The target is a peptidase S26 domain-containing protein from Archaea, possibly just one domain of it.

Target sequence: MEKLHVTIRGTSMLPSLKDGQDIICTVYCGQEISVGQVVIFTHPFDNNITAAKRVKIVNDDKLFVEGDNPDPLSSDDSHNFGYIEISSVIAVAD

Starting nanobody, numbered sequentially along the chain: QVQLQESGGGLVQPGGSLRLSCAASGLTSSIFTMGWFRQAPGKEREFVAMIIRIKGITDYADSVKGRFTISRDNGKNTVYLQMDSLKPEDTAVYYCAARFYILGSLRDESYYTSWGQGTQVTVSS

Predicted starting complex, target first:
Amino acid sequence: MEKLHVTIRGTSMLPSLKDGQDIICTVYCGQEISVGQVVIFTHPFDNNITAAKRVKIVNDDKLFVEGDNPDPLSSDDSHNFGYIEISSVIAVAD
Amino acid sequence: QVQLQESGGGLVQPGGSLRLSCAASGLTSSIFTMGWFRQAPGKEREFVAMIIRIKGITDYADSVKGRFTISRDNGKNTVYLQMDSLKPEDTAVYYCAARFYILGSLRDESYYTSWGQGTQVTVSS
């Protein structure tokens, strides 16, 4: 499976992933996604925006995703935009 | 690291069509997004369309939606811009660009770090 080198940006994944930190991801091709994984996905409201967040809930074809940063203003995630479709997932962090 | 070569520009009448091509060479497997931008004389360069190389996800500027179609070949190293129903306001130099950085807004030209030389499109009676 193809790999992507993703540079984390911003503070929403602190303390786990720091701004500027490089992570290796696997391109998503339909493999099972589990709670606790970090996903790269297109924003449900804007296909032109990509983001990285942690999967909190898996519900069939939908994911609830959340930034790791406890500051509630640090992350635009499922608390703001709701569940994402699994079809919007581009890659999963290794 | 990546070289981009546009082709297919030219002179066309209003209502006509053109198809632009952009061939990428070099370290092409690292490209995340390929896009088209355009710059009319005296104006700032603006986003036209983009495609995520590995997934085929596309986006378009509002001014071209429904008229322009971005696509890619099987090898994913060449992208095309089919431009239909052309208008005088589409007259510009069209640039192909490649983006390696994955996160954030895919319309933001500052993240596109490889650029072609541009190809002129002129829509005139």

Everything said here about structures and binding comes from computational prediction, not from measurement.

## Round 1: F32Y and K55G

The binder's Phe32, in CDR1, and Lys55, in CDR2, both rest against the target's Ile90. With F32Y and K55G, the design ranks far worse than the parent sequence, which stays in place. No reliable binding mode emerges. Adding a hydroxyl near a hydrophobic residue could be costly, as could removing the long lysine side chain, and this pair cannot separate the two.

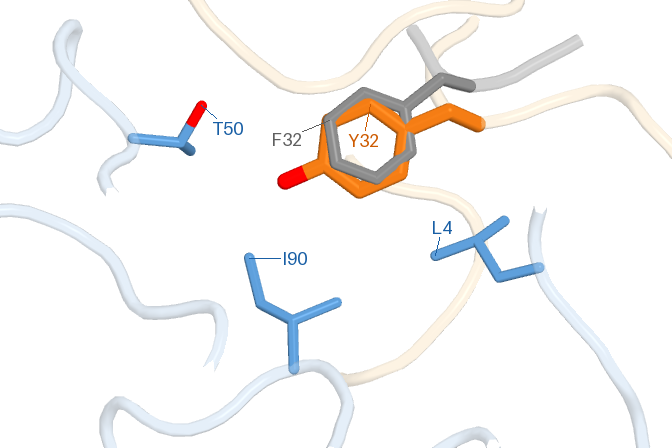
F32Y is shown near the target's Leu4, Thr50 and Ile90, with the old side chain gray, the new one orange and target residues blue. Each close-up shows one of several predicted models, with close polar atoms joined by dashes; the description keeps to bonds found in a majority of the models.

## Round 2: Y101F and G104S

Both mutations lie in CDR3. Tyr101 leans on the target's Thr7 and Arg9 and hydrogen-bonds to the Thr7 backbone, while Gly104 uses its own backbone to hydrogen-bond with the target's Thr50. Predicted affinity falls sharply, and the pair is dropped. The placement of the binder becomes uncertain. Losing the tyrosine hydroxyl or crowding the glycine site could each be responsible.

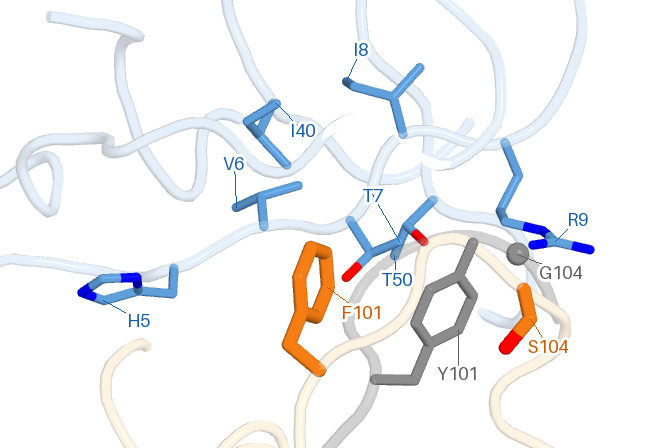
Y101F and G104S are shown with target residues including Thr7, Arg9 and Thr50.

## Round 3: I102K

Ile102, in CDR3, lies against Leu4 and Val6 on a target strand, and its backbone hydrogen-bonds to the target's Thr50. I102K is predicted to weaken binding greatly and is not kept. The prediction settles on no clear complex, plausibly because a charged amine is a poor partner for these aliphatic side chains.

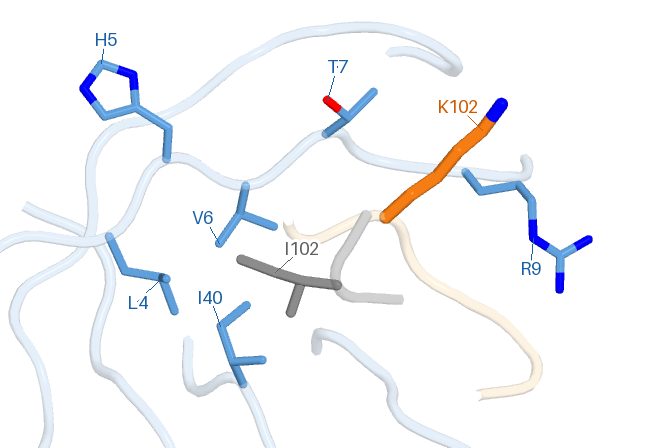
I102K is shown with target residues including Leu4 and Val6.

## Round 4: M50H and I102L

The binder's Met50, in CDR2, only grazes the target's Asn47 and Asn48, while Ile102 sits on the target's Leu4 and Val6. This variant underperforms badly in silico, so the parent sequence stands. It has no dependable docked structure. Leucine preserves hydrophobicity but moves the branch point, which may spoil the fit. Alternatively, the more polar histidine may disturb the nanobody itself.

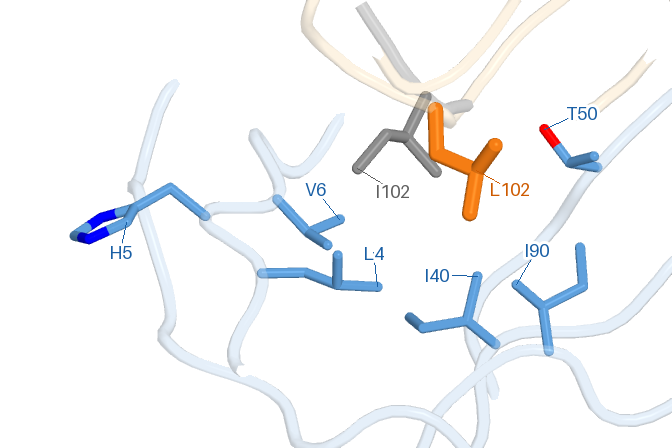
I102L is shown with target residues including Leu4, Val6 and Ile40.

## Round 5: L103S

The binder's Leu103, in CDR3, nestles among the target's Val6, Ile8, Ile40, Ala51 and Ala52. L103S ranks worse and is set aside. The model cannot place this variant with confidence. A small, polar serine probably leaves this hydrophobic patch unfilled, giving up the benefit of shielding it from water.

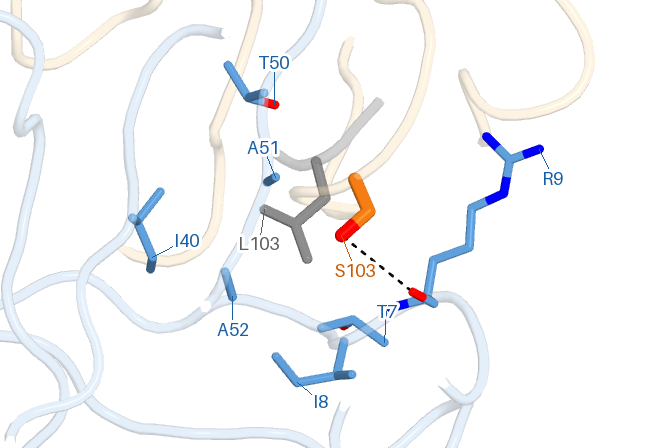
L103S is shown with target residues including Ile8, Ile40, Ala51 and Ala52.

## Round 6: L106I

Leu106, in CDR3, touches the target's Asn48 and Thr50 and forms a main-chain hydrogen bond with Asn48. L106I is predicted to be very harmful, and leucine stays. No trustworthy complex is available to explain why. Isoleucine branches right next to the backbone, so one possibility is that it hinders the conformation needed for that bond.

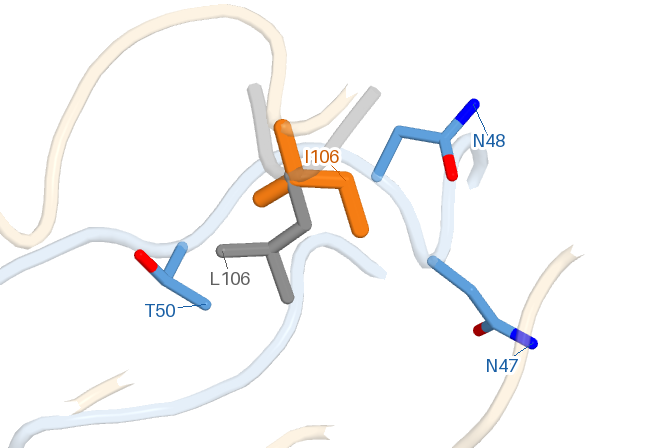
L106I is shown beside the target's Asn47, Asn48 and Thr50.

## Round 7: L103R and R107Y

In CDR3, Leu103 occupies the hydrophobic patch around the target's Ile8 and Ile40, and Arg107 lies along the target's Asn48. Together, the mutations send predicted affinity steeply down, and neither is retained. The binding mode is left unresolved. Burying arginine where leucine sat would be expensive, which fits the serine result, though Tyr107 may also contribute.

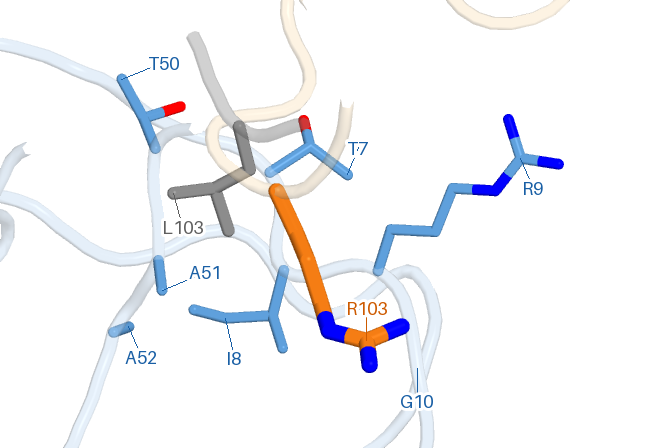
L103R is shown with target residues including Ile8, Ala51 and Ala52.

## Round 8: G104S

Here the mutation at the binder's Gly104, whose backbone pairs with the target's Thr50, comes alone. The design ranks far below the parent sequence and is discarded. It yields no convincing complex. Glycine likely permits a close approach or a backbone angle that even serine cannot manage. This mutation could therefore account for round 2, leaving the effect of Y101F unknown.

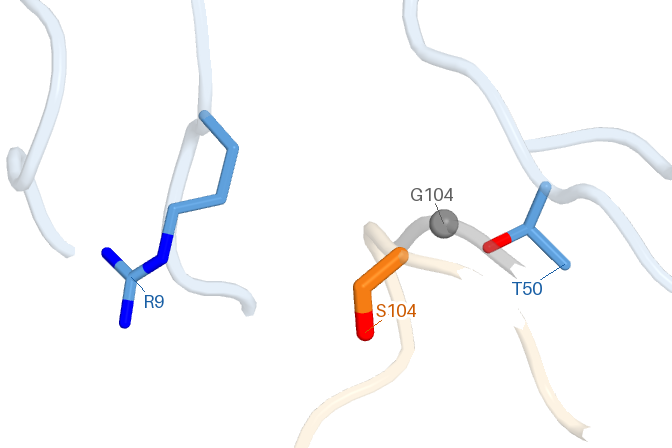
G104S is shown near the target's Arg9 and Thr50.

## Round 9: Y101L and S105F

In CDR3, Tyr101 contacts the target's Thr7 and Arg9, while Ser105 only brushes the target's Arg9, Asn48 and Ile49. The double mutant outperforms the parent sequence in silico and takes its place.

Leu101 now sits against the target's Val6 and Thr50 and makes a main-chain hydrogen bond with Thr7. Phe105 covers the target's Asn48 and Ile49. The rest of the binder adjusts: Phe32 reaches the target's Leu4, Lys55 bonds to the backbone of the target's Ser87, and the Thr58 backbone bonds to the target's Asn47. Meanwhile the binder's Ile54 and Ile102 leave Leu4, and its Asp59 stops resting on Asn48. Added hydrophobic contact may explain the gain, but neither mutation can take the credit alone.

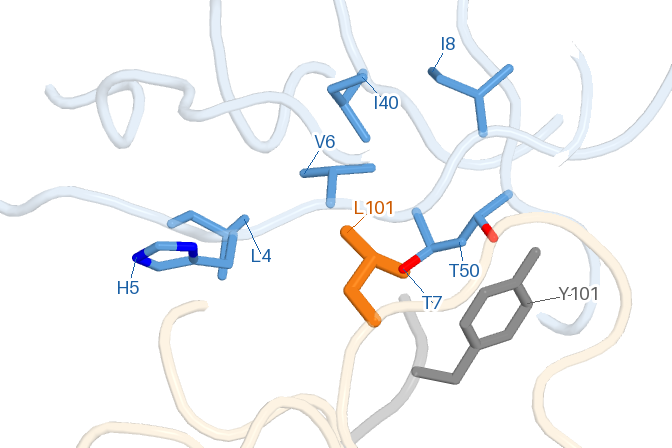
Y101L is shown with target residues including Val6, Thr7 and Thr50.

## Round 10: K55F

In the new parent sequence, Lys55 in CDR2 hydrogen-bonds to the backbone of the target's Ser87 and Val89. K55F is predicted to weaken binding severely and is not adopted. The binder has no well-defined position. A phenyl ring cannot donate hydrogen bonds to backbone carbonyls, so hydrophobic bulk seems a poor substitute for lysine's flexible reach and amine.

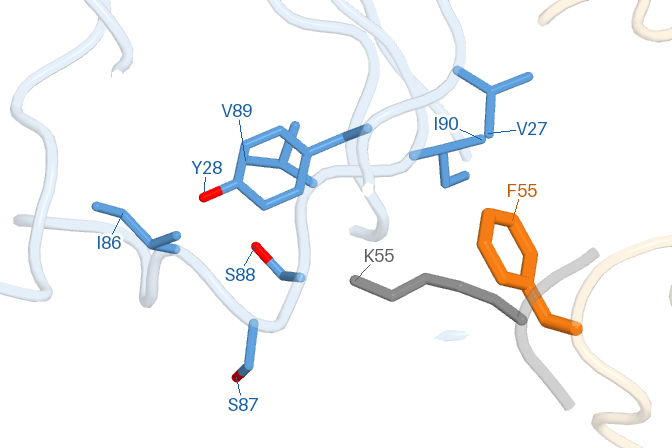
K55F is shown with target residues including Ser87, Val89 and Ile90.

## Round 11: K55G and D59N

Both sites are in CDR2. Lys55 bonds to the target backbone at Ser87 and Val89, while Asp59 sits close to the like charge of the target's Asp46. The pair ranks much worse, leaving the parent sequence unchanged.

Asn59 hydrogen-bonds to the target's Asn47, but Gly55 makes no lasting contact. The binder's Ile54 also loses the target's Ile90, and Leu101 loses the target's Thr50. Removing the lysine probably outweighs any relief of charge repulsion, although D59N is not tested alone.

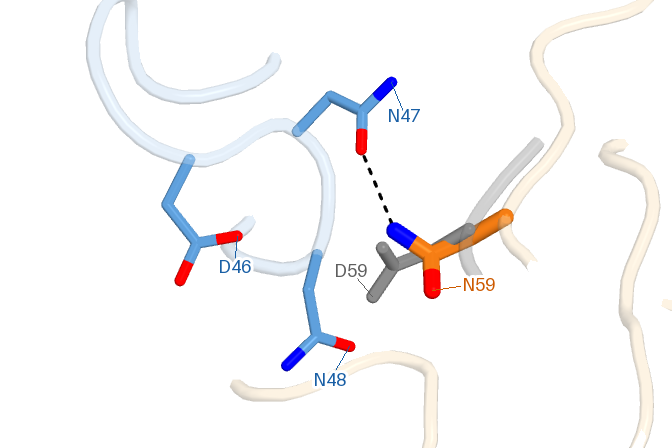
D59N is shown beside the target's Asp46, Asn47 and Asn48.

## Round 12: I102Y

Since round 9, the binder's Ile102 has been lying against the target's Thr7 and Arg9. With I102Y, predicted affinity drops a long way, so isoleucine remains. No credible docking results. Since both lysine and tyrosine underperform here, the position may need a compact aliphatic side chain.

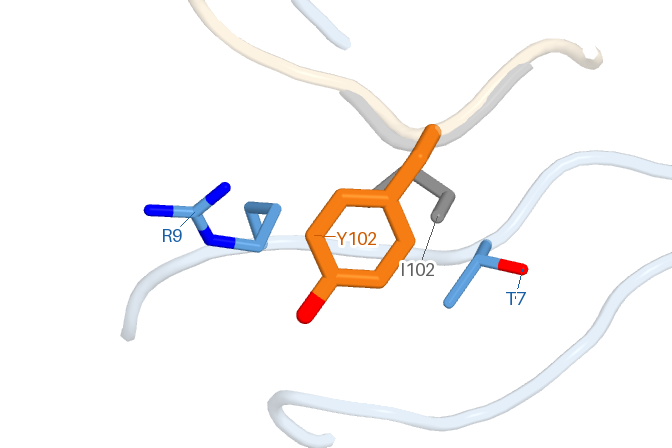
I102Y is shown near the target's Thr7 and Arg9.

## Round 13: K55G and F105P

The binder's Lys55 bonds to the target backbone at Ser87 and Val89, and its Phe105 covers the target's Asn48 and Ile49. The combination is predicted to be strongly harmful and goes no further. The modelled arrangement is unreliable. Besides the loss of the lysine amine, proline removes an aromatic surface and constrains the backbone between the hydrogen-bonding Gly104 and Leu106. Either mutation could be the cause.

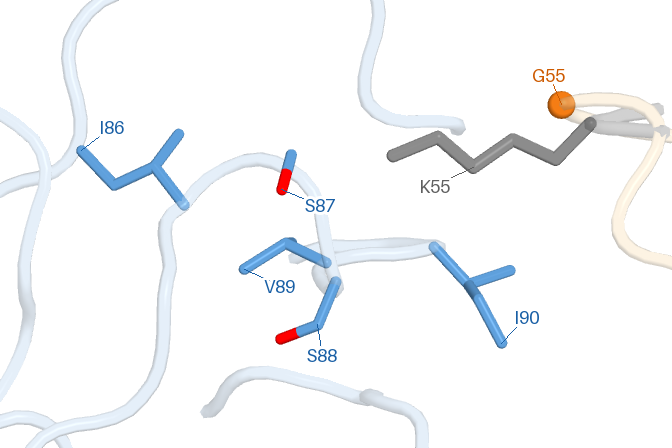
K55G is shown with target residues including Ser87, Val89 and Ile90.

## Round 14: I102Y and G104S

In CDR3, Ile102 touches the target's Thr7 and Arg9, and Gly104 pairs with the target's Thr50. In silico, this variant greatly underperforms the parent sequence, which is kept. Its position on the target is again uncertain. Each mutation has ranked far worse alone, and nothing suggests that one compensates for the other.

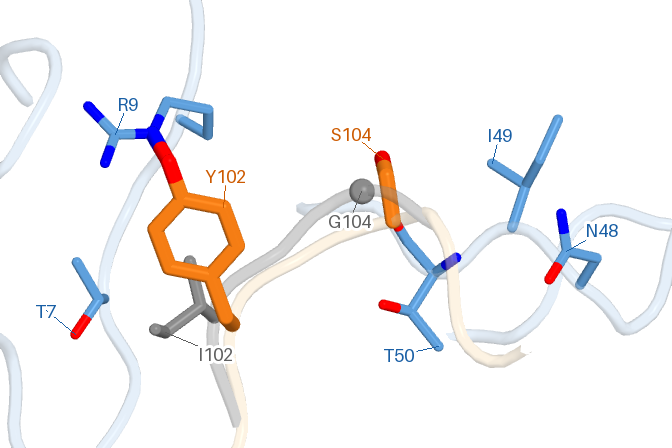
I102Y and G104S are shown with target residues including Thr7, Arg9 and Thr50.

## Round 15: L103Y and G104K

The binder's Leu103 contacts the target's Val6, Ile8, Thr50, Ala51 and Ala52 and has a main-chain hydrogen bond with Thr7. Next to it, Gly104 bonds to Thr50. The design ranks far worse and is not carried forward. No firm binding mode is found. Both replacements are larger, so crowding where CDR3 lies close to the target is a reasonable guess.

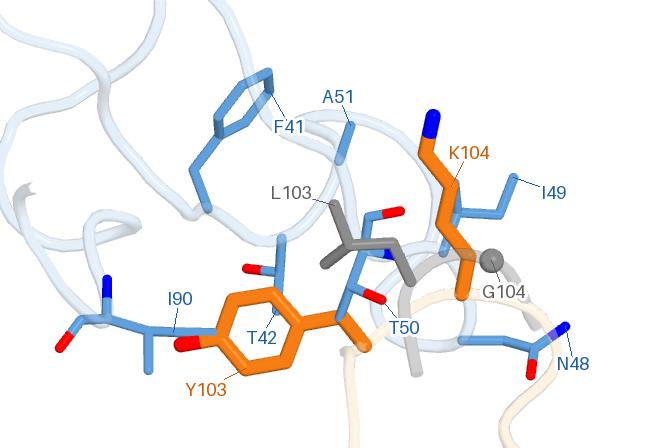
L103Y and G104K are shown with the variant laid onto the earlier design's pose, near target residues including Ile49, Thr50 and Ala51.

## Round 16: R53I

Arg53, in CDR2, forms a salt bridge with the target's Glu2. R53I is predicted to strengthen binding, and the variant becomes the parent sequence.

Ile53 has no persistent contact with the target. Nearby, the binder's Lys55 trades its hydrogen bond to the Ser87 backbone for one to the backbone of the target's Tyr28, and returns to rest on the target's Ile90. The contacts do not fully explain the gain. Salt bridges exposed to water often contribute little, and giving this one up may let CDR2 settle more favorably.

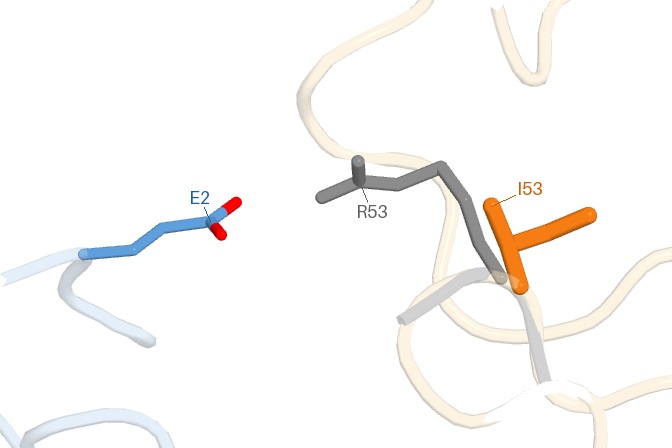
R53I is shown near the target's Glu2.

## Round 17: L103S and L106G

The binder's Leu103 fills the patch formed by the target's Val6, Ile8, Ile40, Thr50, Ala51 and Ala52. Leu106 touches the target's Asn48 and Thr50 and hydrogen-bonds to Asn48 through its backbone. Predicted affinity falls heavily, and both leucines stay. The complex cannot be modelled with assurance. L103S has already ranked worse alone, and glycine probably adds to the cost by removing more hydrophobic surface and loosening the loop.

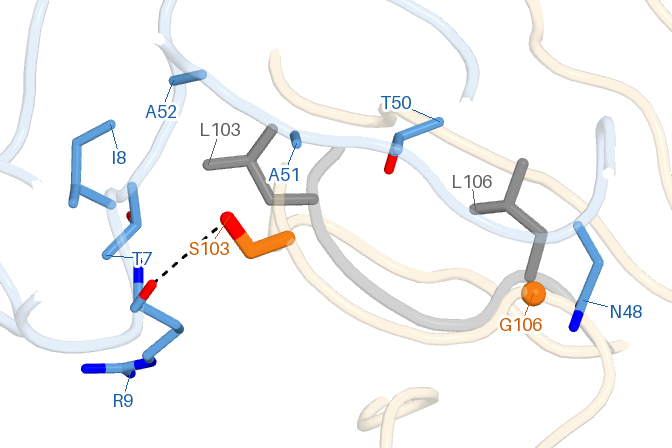
L103S and L106G are shown with target residues including Ile8, Asn48, Thr50 and Ala52.

## The final design and the target's preferences

The best design is the one from round 16, carrying R53I, Y101L and S105F. It ranks far better than the starting nanobody, and its predicted interface is moderately confident.

Final sequence: QVQLQESGGGLVQPGGSLRLSCAASGLTSSIFTMGWFRQAPGKEREFVAMIIIIKGITDYADSVKGRFTISRDNGKNTVYLQMDSLKPEDTAVYYCAARFLILGFLRDESYYTSWGQGTQVTVSS

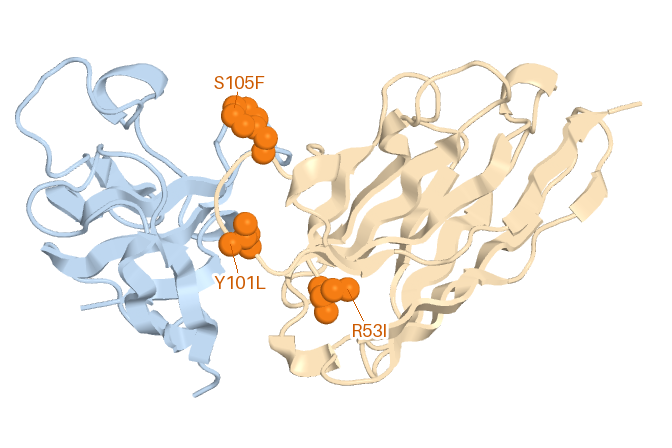
The whole final complex is shown with the target pale blue, the binder pale orange and the side chains that differ from the start as orange spheres.

The predictions favor a CDR3 that combines hydrophobic fit with backbone hydrogen bonding. Ile102 meets the target's Leu4 and Val6 in the final model, and Leu103 fills the patch around the target's Val6, Ile8, Ile40, Ala51 and Ala52. Both positions appear to need aliphatic side chains. Gly104 and Leu106 hold the binder's backbone against the target's Thr50 and Asn48, and even conservative substitutions there rank far worse. Phe105, which rests on the target's Ile49, is favored together with Leu101, although Leu101 makes no notable contact in the final model. Further along, Arg107 contacts the target's Asn48 and Tyr111 hydrogen-bonds to the target's Arg9.

Outside CDR3, the models favor hydrophobic contact from Phe32 to the target's Ile90 and from Ile54 to its Leu4 and Val27. They also favor lysine at binder position 55, where it can both touch Ile90 and bond to the target backbone. Isoleucine is preferred to arginine at binder position 53, so the salt bridge to the target's Glu2 appears dispensable. The binder's Asp59 remains near the target's Asp46, and whether neutralizing it alone would help is unresolved.

The predictions argue against charged, polar or bulky aromatic residues at binder positions 102 and 103, a side chain at 104, branching next to the backbone at 106, and the loss of Lys55.